The target is the DUF6898 domain-containing protein, and the sequence shown may be one domain of it.

Target sequence: MADGEVYFEFVQVGQQMRVAAIDAATGIEVIVIMPAAATKHQMQQMGLAKLRKKLGAPAVAPEAPRRLF

Starting binder, a minibinder of 83 residues: GKKKKVRYRLYLDIDPDGTPFLTADEIDKKTGKIRREISLMYKGSAEEVIKDYKKNRKKYFKRMKREFKRMEEMKKKKKKKLQ

This is the structural model for those sequences.
């Protein structure tokens, strides 16, 4: 998909899987960390859904987030 | 502290299925756009996760900072491999 190319990366760390979904056009990246028991399809769907949500989200205008600090 | 180009937003994100994720967004300070997000799928009911998150916010903040640091290190290694 030229307009919505999404790349997936899977890295297992212990009992968890780090699943990255990366939008090729914007470089926006979402990492989902979940139990390694999840199926690859579930991981991809979760990563894609979270990525698409962020791609469509408006800019974070308020300074509402407390610093992760 | 050090001046940063990004800021982080920590929150609990619950899917329509009830699956809880502890989520941290990396946000560009100048544009307000989310650059990266790390979501940690949590074991347990949404109720249990909410209670745990409220009680242990500092612990989760440290965990998410560590995950972002690991992400940066992994990207540097992969970039070298691809080049």
């Amino acid at each position: 998909m030229a307009d919505g190319e999404v790349y997936f990366e899977f890295v297992q760390v212990g009992q968890q899987m780090r699943v990255a979904a990366i939008d090729a056009a914007t470089g926006i990246e979402v990492i989902v960390i979940m139990p390694a028991a999840a199926t690859k399809h579930q991981m991809q769907q979760m990563g894609l859904a979270k990525l698409r949500k962020k791609l469509g989200a408006p800019a974070v205008a308020p300074e509402a987030p407390r610093r992760l600090f | 502290g050090k001046k940063k180009k990004v800021r982080y937003r920590l929150y609990l994100d619950i899917d329509p299925d009830g699956t809880p994720f502890l989520t941290a967004d990396e946000i560009d300070k100048k544009t307000g756009k989310i650059r990266r997000e790390i979501s940690l799928m949590y074991k347990g009911s949404a109720e249990e996760v909410i209670k745990d998150y409220k009680k242990n916010r500092k612990k989760y903040f440290k965990r998410m900072k560590r995950e972002f640091k690991r992400m940066e290190e992994m990207k540097k290694k992969k970039k070298k491999k691809l080049q």

None of the structures or changes in binding described here was measured; all of them are computational predictions.

The first mutant had arginine in place of Lys75, on the binder's helix 1. In the starting design, which served as the first parent, Lys75 formed a salt bridge with the target's Glu29. The change is predicted to improve binding, and it was carried forward. Arg75 bridged both Glu9 and Glu29 of the target, while a salt bridge between the binder's Asp13 and the target's Lys50 was lost. The likely reason is that the larger arginine can serve two acidic residues at once while keeping the positive charge.

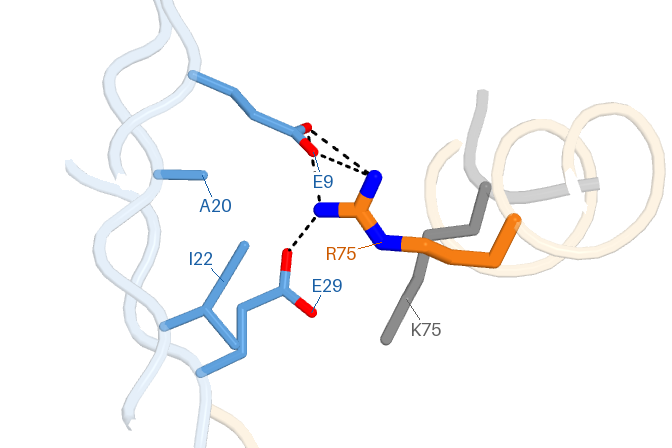
Close-up of arginine in place of Lys75, with the old side chain in gray, the new one in orange and the target's Glu9, Ala20, Ile22 and Glu29 in blue. Each close-up shows one of several predicted models, with close polar atoms joined by dashes; only those that persist from model to model count as bonds in the text.

The next mutant put histidine in place of Arg36, on strand 3 of the binder. Arg36 had only a marginal contact with the target's Glu29. The modelled interface deteriorates badly, so the parent stayed as it was. With His36, the prediction no longer settled on a trustworthy placement of the binder, so there are no new contacts to read. Histidine is smaller and mostly uncharged at neutral pH, which may suit a neighbor of Glu29 less well, but so slight a contact doesn't explain so large a loss.

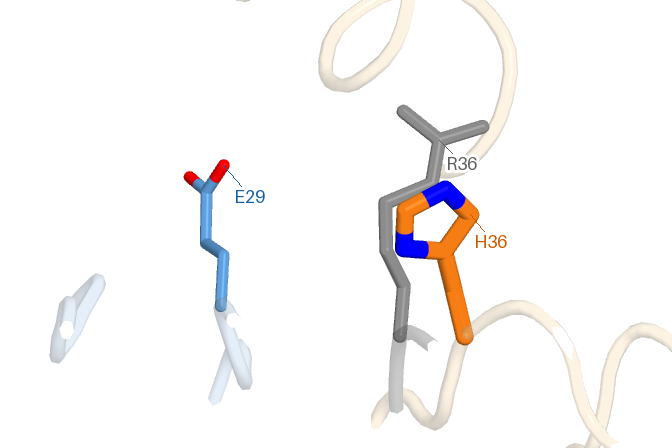
Close-up of histidine in place of Arg36, with the target's Glu29.

One position along strand 3, a mutant had glutamine in place of Glu37. The old residue did several jobs: its backbone hydrogen-bonded with the backbone of the target's Glu29 and Ile31, and its side chain lay against Val30 and Lys54 and formed a salt bridge with Lys54. The change is disfavored by the calculation, and the parent was kept. The binder adopted a different pose, in which Gln37 met the target's Phe10 instead, through both its backbone and its side chain. Glutamine is close to glutamate in size but has no charge, so the lost attraction to Lys54 is a reasonable suspect.

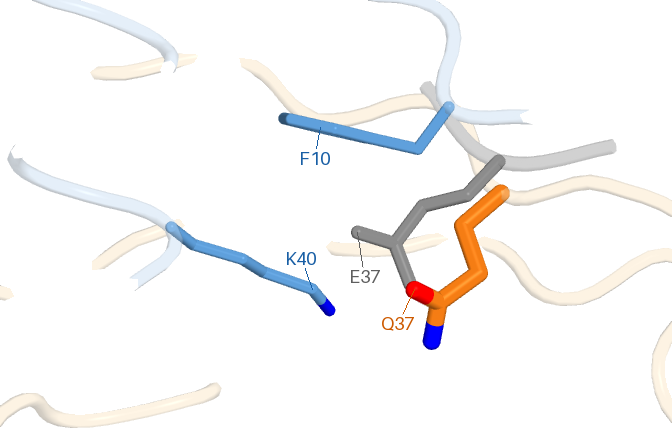
Close-up of glutamine in place of Glu37, with the old binder laid onto the new pose and the target's Phe10 and Lys40 drawn.

Two changes then came together: lysine in place of Arg7, on strand 1, and lysine in place of Arg70, on helix 1. The side chain of Arg7 had hydrogen-bonded to the backbone of the target's Ala61, whereas Arg70 sat near the target's Arg18, a pairing of like charges. Predicted affinity was about the same, and neither change was kept. Lys7 had no steady contact with the target, and Lys70 stayed beside Arg18, now resting against it. Both changes preserve positive charge, which may be why so little happened, though the pair can't show what either did alone.

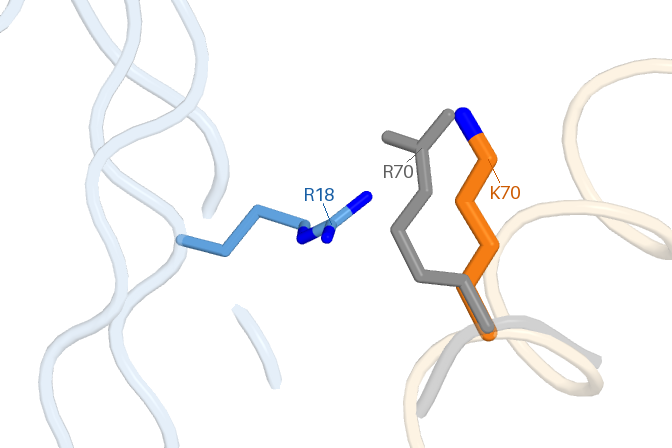
Close-up of lysine in place of Arg70, with the old binder laid onto the new pose and the target's Arg18 drawn.

On strand 1, another mutant carried valine in place of Arg9. Arg9 lay against the target's Val60 and also came near Lys54, which shares its positive charge. The calculation found essentially no difference in binding, and the parent was retained. Val9 made no steady contact with the target. Perhaps losing the contact with Val60 was offset by removing a repulsion from Lys54.

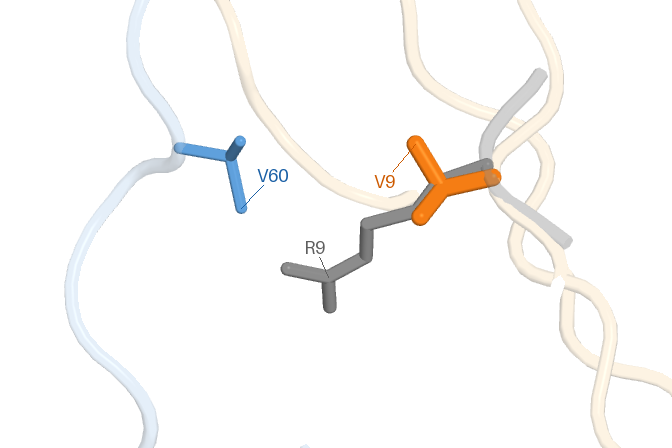
Close-up of valine in place of Arg9, with the target's Val60.

The following mutant combined tryptophan in place of Phe21, on strand 2, with phenylalanine in place of Leu40, on strand 3. Phe21 had nestled against the target's Val32, Met46 and Lys50, and Leu40 against Ile33. Together the changes are expected to enhance affinity, and both entered the new parent. Trp21 kept its earlier neighbors and added Met34, while Phe40 still rested on Ile33. Larger aromatic side chains probably cover more of this largely nonpolar surface, but this mutant alone can't divide the gain between them.

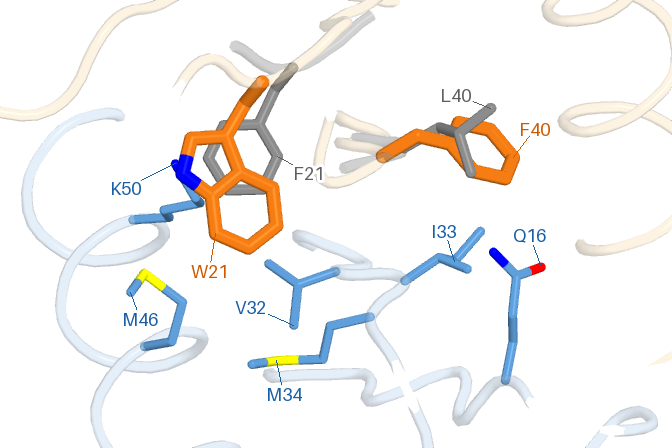
Close-up of tryptophan in place of Phe21 and phenylalanine in place of Leu40, with the target's Gln16, Val32, Ile33, Met34, Met46 and Lys50.

Next came phenylalanine in place of Tyr11, on strand 1. Tyr11 had hydrogen-bonded to the target's Lys54. This change is predicted to impair binding severely, and it was dropped. No reliable pose emerged for the Phe11 mutant, so its contacts can't be compared. The two side chains differ only by a hydroxyl group, so the loss of that polar group, and with it the hydrogen bond to Lys54, is the likeliest cause.

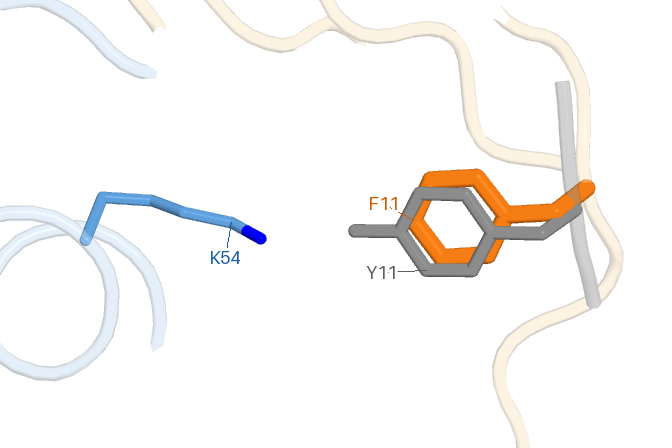
Close-up of phenylalanine in place of Tyr11, with the target's Lys54.

A neighboring position on strand 1 was changed as well, with lysine in place of Leu10. Leu10 had no steady contact with the target. The modelled interface improves by a large margin, and Lys10 joined the parent. Yet Lys10 did not touch the target either. Elsewhere, the binder's Asp25 gained a salt bridge with the target's Lys54, while Glu67 lost one with Arg18. These mixed shifts don't account for the size of the gain, and its cause remains open.

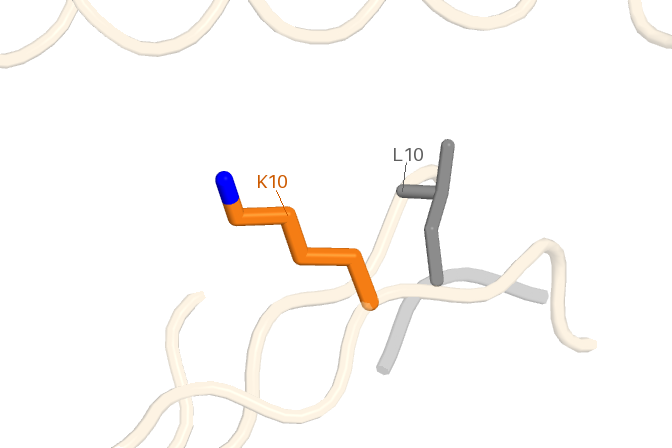
Close-up of lysine in place of Leu10; no target residue is close enough to be drawn.

On helix 1, a mutant had isoleucine in place of Met71. The methionine had lain against the target's Val13, Arg18 and Ile33. The change is expected to reduce affinity, so Met71 stayed. The pose shifted, leaving Ile71 against Arg18 and Ile31, and several contacts between the binder's strands and the target's Val60 disappeared. Both side chains are nonpolar, but isoleucine is shorter, which may have cost it some reach across this surface.

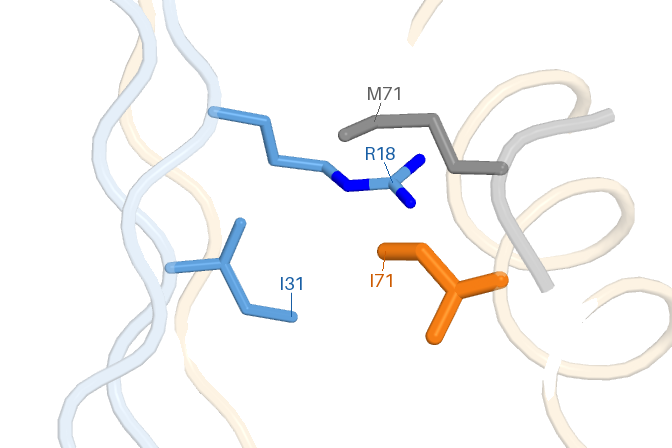
Close-up of isoleucine in place of Met71, with the old binder laid onto the new pose and the target's Arg18 and Ile31 drawn.

Position 37 on strand 3 was then revisited, with valine in place of Glu37. In the current parent, Glu37 still paired its backbone with Glu29 and Ile31 of the target and bridged Lys54 with its side chain. The calculation strongly disfavors valine, and the parent was unchanged. As with glutamine, the binder settled into a different pose, with residue 37 meeting Phe10. Valine also lacks the negative charge, so this result fits the same inference about Lys54.

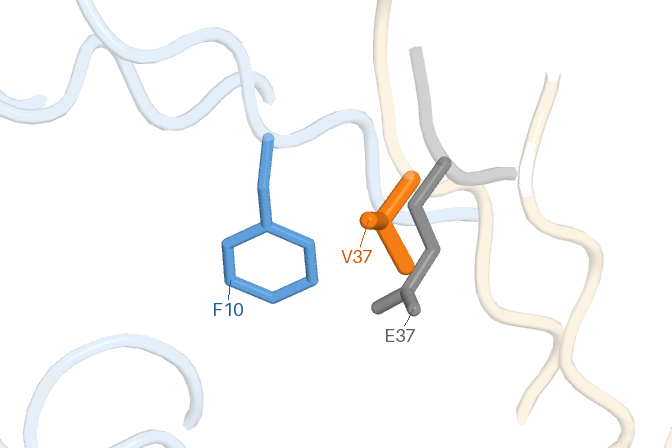
Close-up of valine in place of Glu37, with the old binder laid onto the new pose and the target's Phe10 drawn.

Back on strand 1, valine took the place of Ile14, a residue without steady contact with the target. Predicted binding was practically unchanged, and Ile14 was kept. Val14 likewise made no steady contact, although the binder's Arg9, Ile27 and Ile34 all lost their contacts with the target's Val60. The swap is small, one nonpolar side chain for a slightly shorter one, which may explain the muted response.

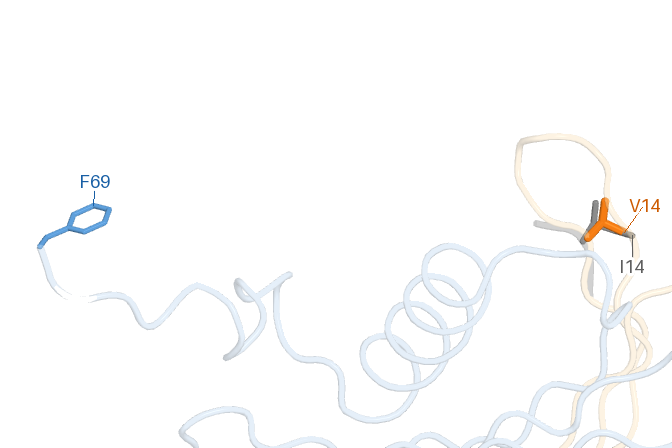
Close-up of valine in place of Ile14, with the target's Phe69.

Another mutant had glutamine in place of Asp25, on strand 2. Asp25 formed a salt bridge with the target's Lys54. The modelled interface deteriorates sharply, and the change went no further. Gln25 had no steady contact with the target, and the whole binder sat differently. Glutamine is polar but uncharged, so it can't replace the salt bridge, which probably contributed to the loss.

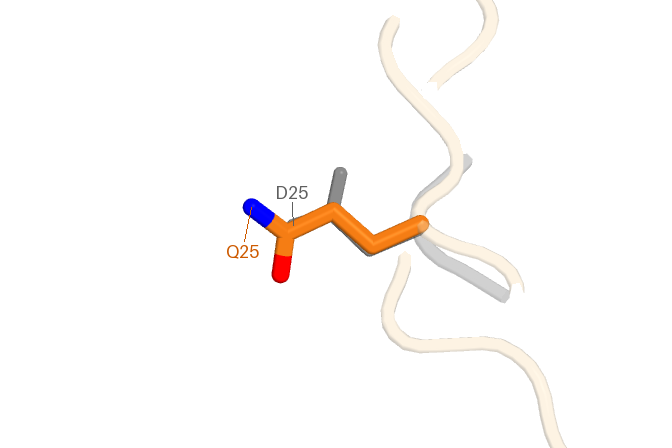
Close-up of glutamine in place of Asp25, with the old binder laid onto the new pose; no target residue is close enough to be drawn.

Helix 1 was changed again, with arginine in place of Lys78. The side chain of Lys78 had hydrogen-bonded to the backbone of the target's Gln12. Despite keeping the positive charge, the change is predicted to weaken binding greatly, and the parent kept its lysine. Arg78 formed salt bridges with Glu9 and Glu29 and lay against Glu9 and Ile22, but the hydrogen bond to Gln12 was gone, as was the salt bridge between Asp25 and Lys54. On contacts alone this mutant looks well supplied, so they don't explain its poor result.

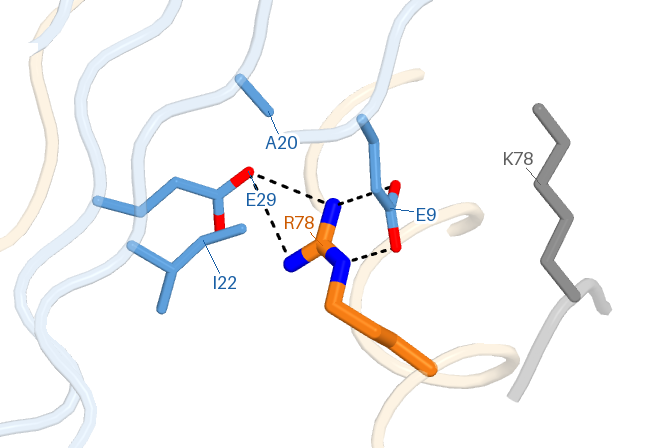
Close-up of arginine in place of Lys78, with the old binder laid onto the new pose and the target's Glu9, Ala20, Ile22 and Glu29 drawn.

In the loop before strand 3, glutamate replaced Lys33, which had only grazed the target's Ala59. The calculation disfavors this change by a wide margin, and it was not adopted. Glu33 had no steady contact with the target, the pose shifted, and the binder's Arg9 and Ile27 came away from Val60. The change reverses a charge, but nothing in the contacts shows why that should matter so much here.

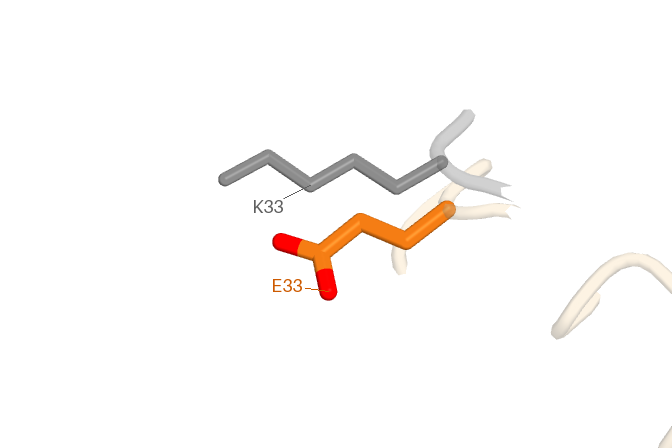
Close-up of glutamate in place of Lys33, with the old binder laid onto the new pose; no target residue is close enough to be drawn.

A further mutant placed proline at position 37, again in place of Glu37 with its two backbone partners and its salt bridge to Lys54. Binding is predicted to suffer heavily, and the parent was left alone. Pro37 kept a backbone hydrogen bond with Ile31 and lay against Val30 and Lys54, but it lost the backbone pairing with Glu29 and the salt bridge. The hydrogen bond from Tyr11 to Lys54 vanished too. Proline has neither a charged side chain nor a backbone NH, so both losses are plausible contributors.

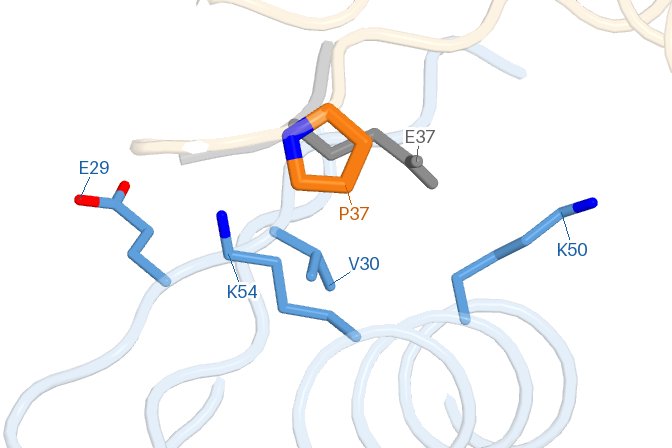
Close-up of proline in place of Glu37, with the target's Glu29, Val30, Lys50 and Lys54.

Still on strand 3, a mutant had leucine in place of Ser39. Ser39 paired its backbone with Ile31 and Ile33 of the target and rested against Lys50. The change is favored by the calculation, and Leu39 became part of the parent. It kept the same backbone pairing and the same neighbor, although Trp21 lost its contact with Met34, and Arg9 and Ile27 lost theirs with Val60. Leucine is larger and less polar than serine, so it may simply cover more surface beside Lys50 without disturbing the strand.

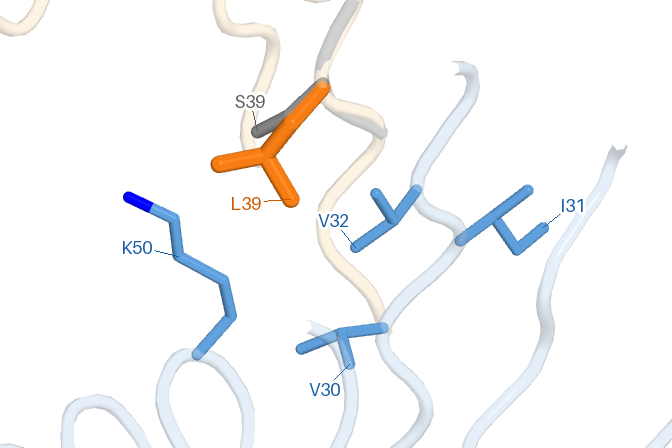
Close-up of leucine in place of Ser39, with the target's Val30, Ile31, Val32 and Lys50.

The next mutant returned leucine to position 40 on strand 3, in place of Phe40, which lay against the target's Ile33. The predicted loss of affinity is large, and Phe40 was retained. Leu40 still touched Ile33, so the list of contacts hardly separates the two. The smaller, non-aromatic side chain presumably covers Ile33 less fully. This mutant also tests position 40 by itself, showing that the current parent depends on phenylalanine there.

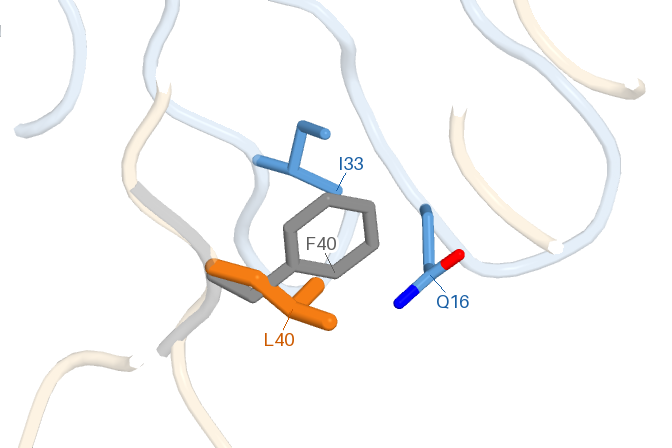
Close-up of leucine in place of Phe40, with the target's Gln16 and Ile33.

On strand 1, tyrosine was tried in place of Leu12, which had lain against the target's Phe69. The change is predicted to impair binding, and the parent stood. Tyr12 lost Phe69 and made only a fleeting contact with Arg67. Leucine is the smaller and less polar of the two, which may suit the spot beside Phe69 better.

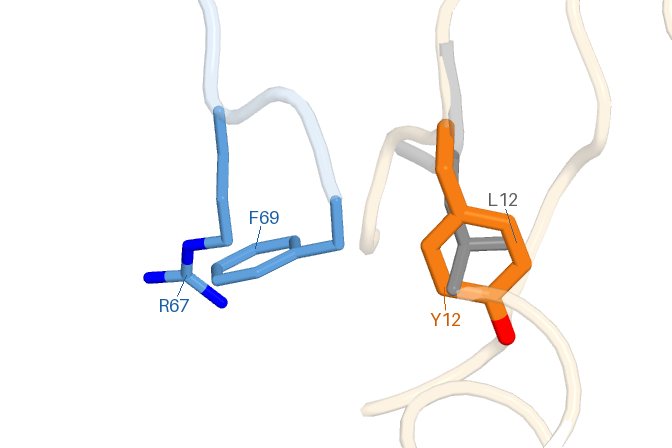
Close-up of tyrosine in place of Leu12, with the target's Arg67 and Phe69.

The best design overall is therefore the parent that carries Lys10, Trp21, Leu39, Phe40 and Arg75. Its predicted binding is far better than that of the starting design, though whether it binds in reality is unknown.

Final binder: GKKKKVRYRKYLDIDPDGTPWLTADEIDKKTGKIRREILFMYKGSAEEVIKDYKKNRKKYFKRMKREFKRMEEMRKKKKKKLQ

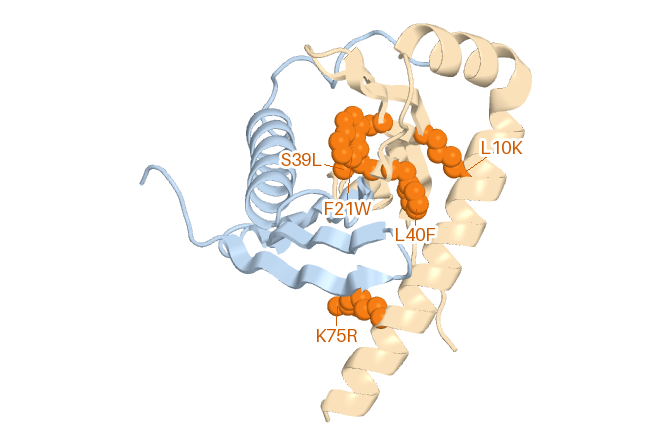
The whole final complex, with the target in pale blue, the binder in pale orange and the side chains that differ from the start shown as orange spheres.

Taken together, the predictions favor a binder whose strand 3 pairs with the target strand running from Glu29 to Ile33, and which places acidic or hydrogen-bonding groups around Lys54. Position 37 needs glutamate: glutamine, valine and proline all lost the salt bridge and scored worse. Position 25 wants aspartate rather than glutamine, and position 11 wants tyrosine with its hydroxyl.

Over the target's nonpolar surface, the predictions favor phenylalanine at 40, leucine at 39 and 12, and methionine at 71. Tryptophan at 21 is promising, but it was only tested alongside Phe40, so its own share is unknown. On helix 1, arginine suits position 75, near Glu9 and Glu29, yet lysine is preferred at 78, so the two basic residues aren't interchangeable everywhere.

What to avoid is removing charge near Lys54, trimming the aromatic side chain at 40, or putting histidine at 36. Positions 9 and 14 tolerated valine, and lysines at 7 and 70 were tolerated as a pair. Finally, contacts aren't the whole story: Lys10 helped without touching the target, and glutamate at 33 hurt where there was almost no contact to lose.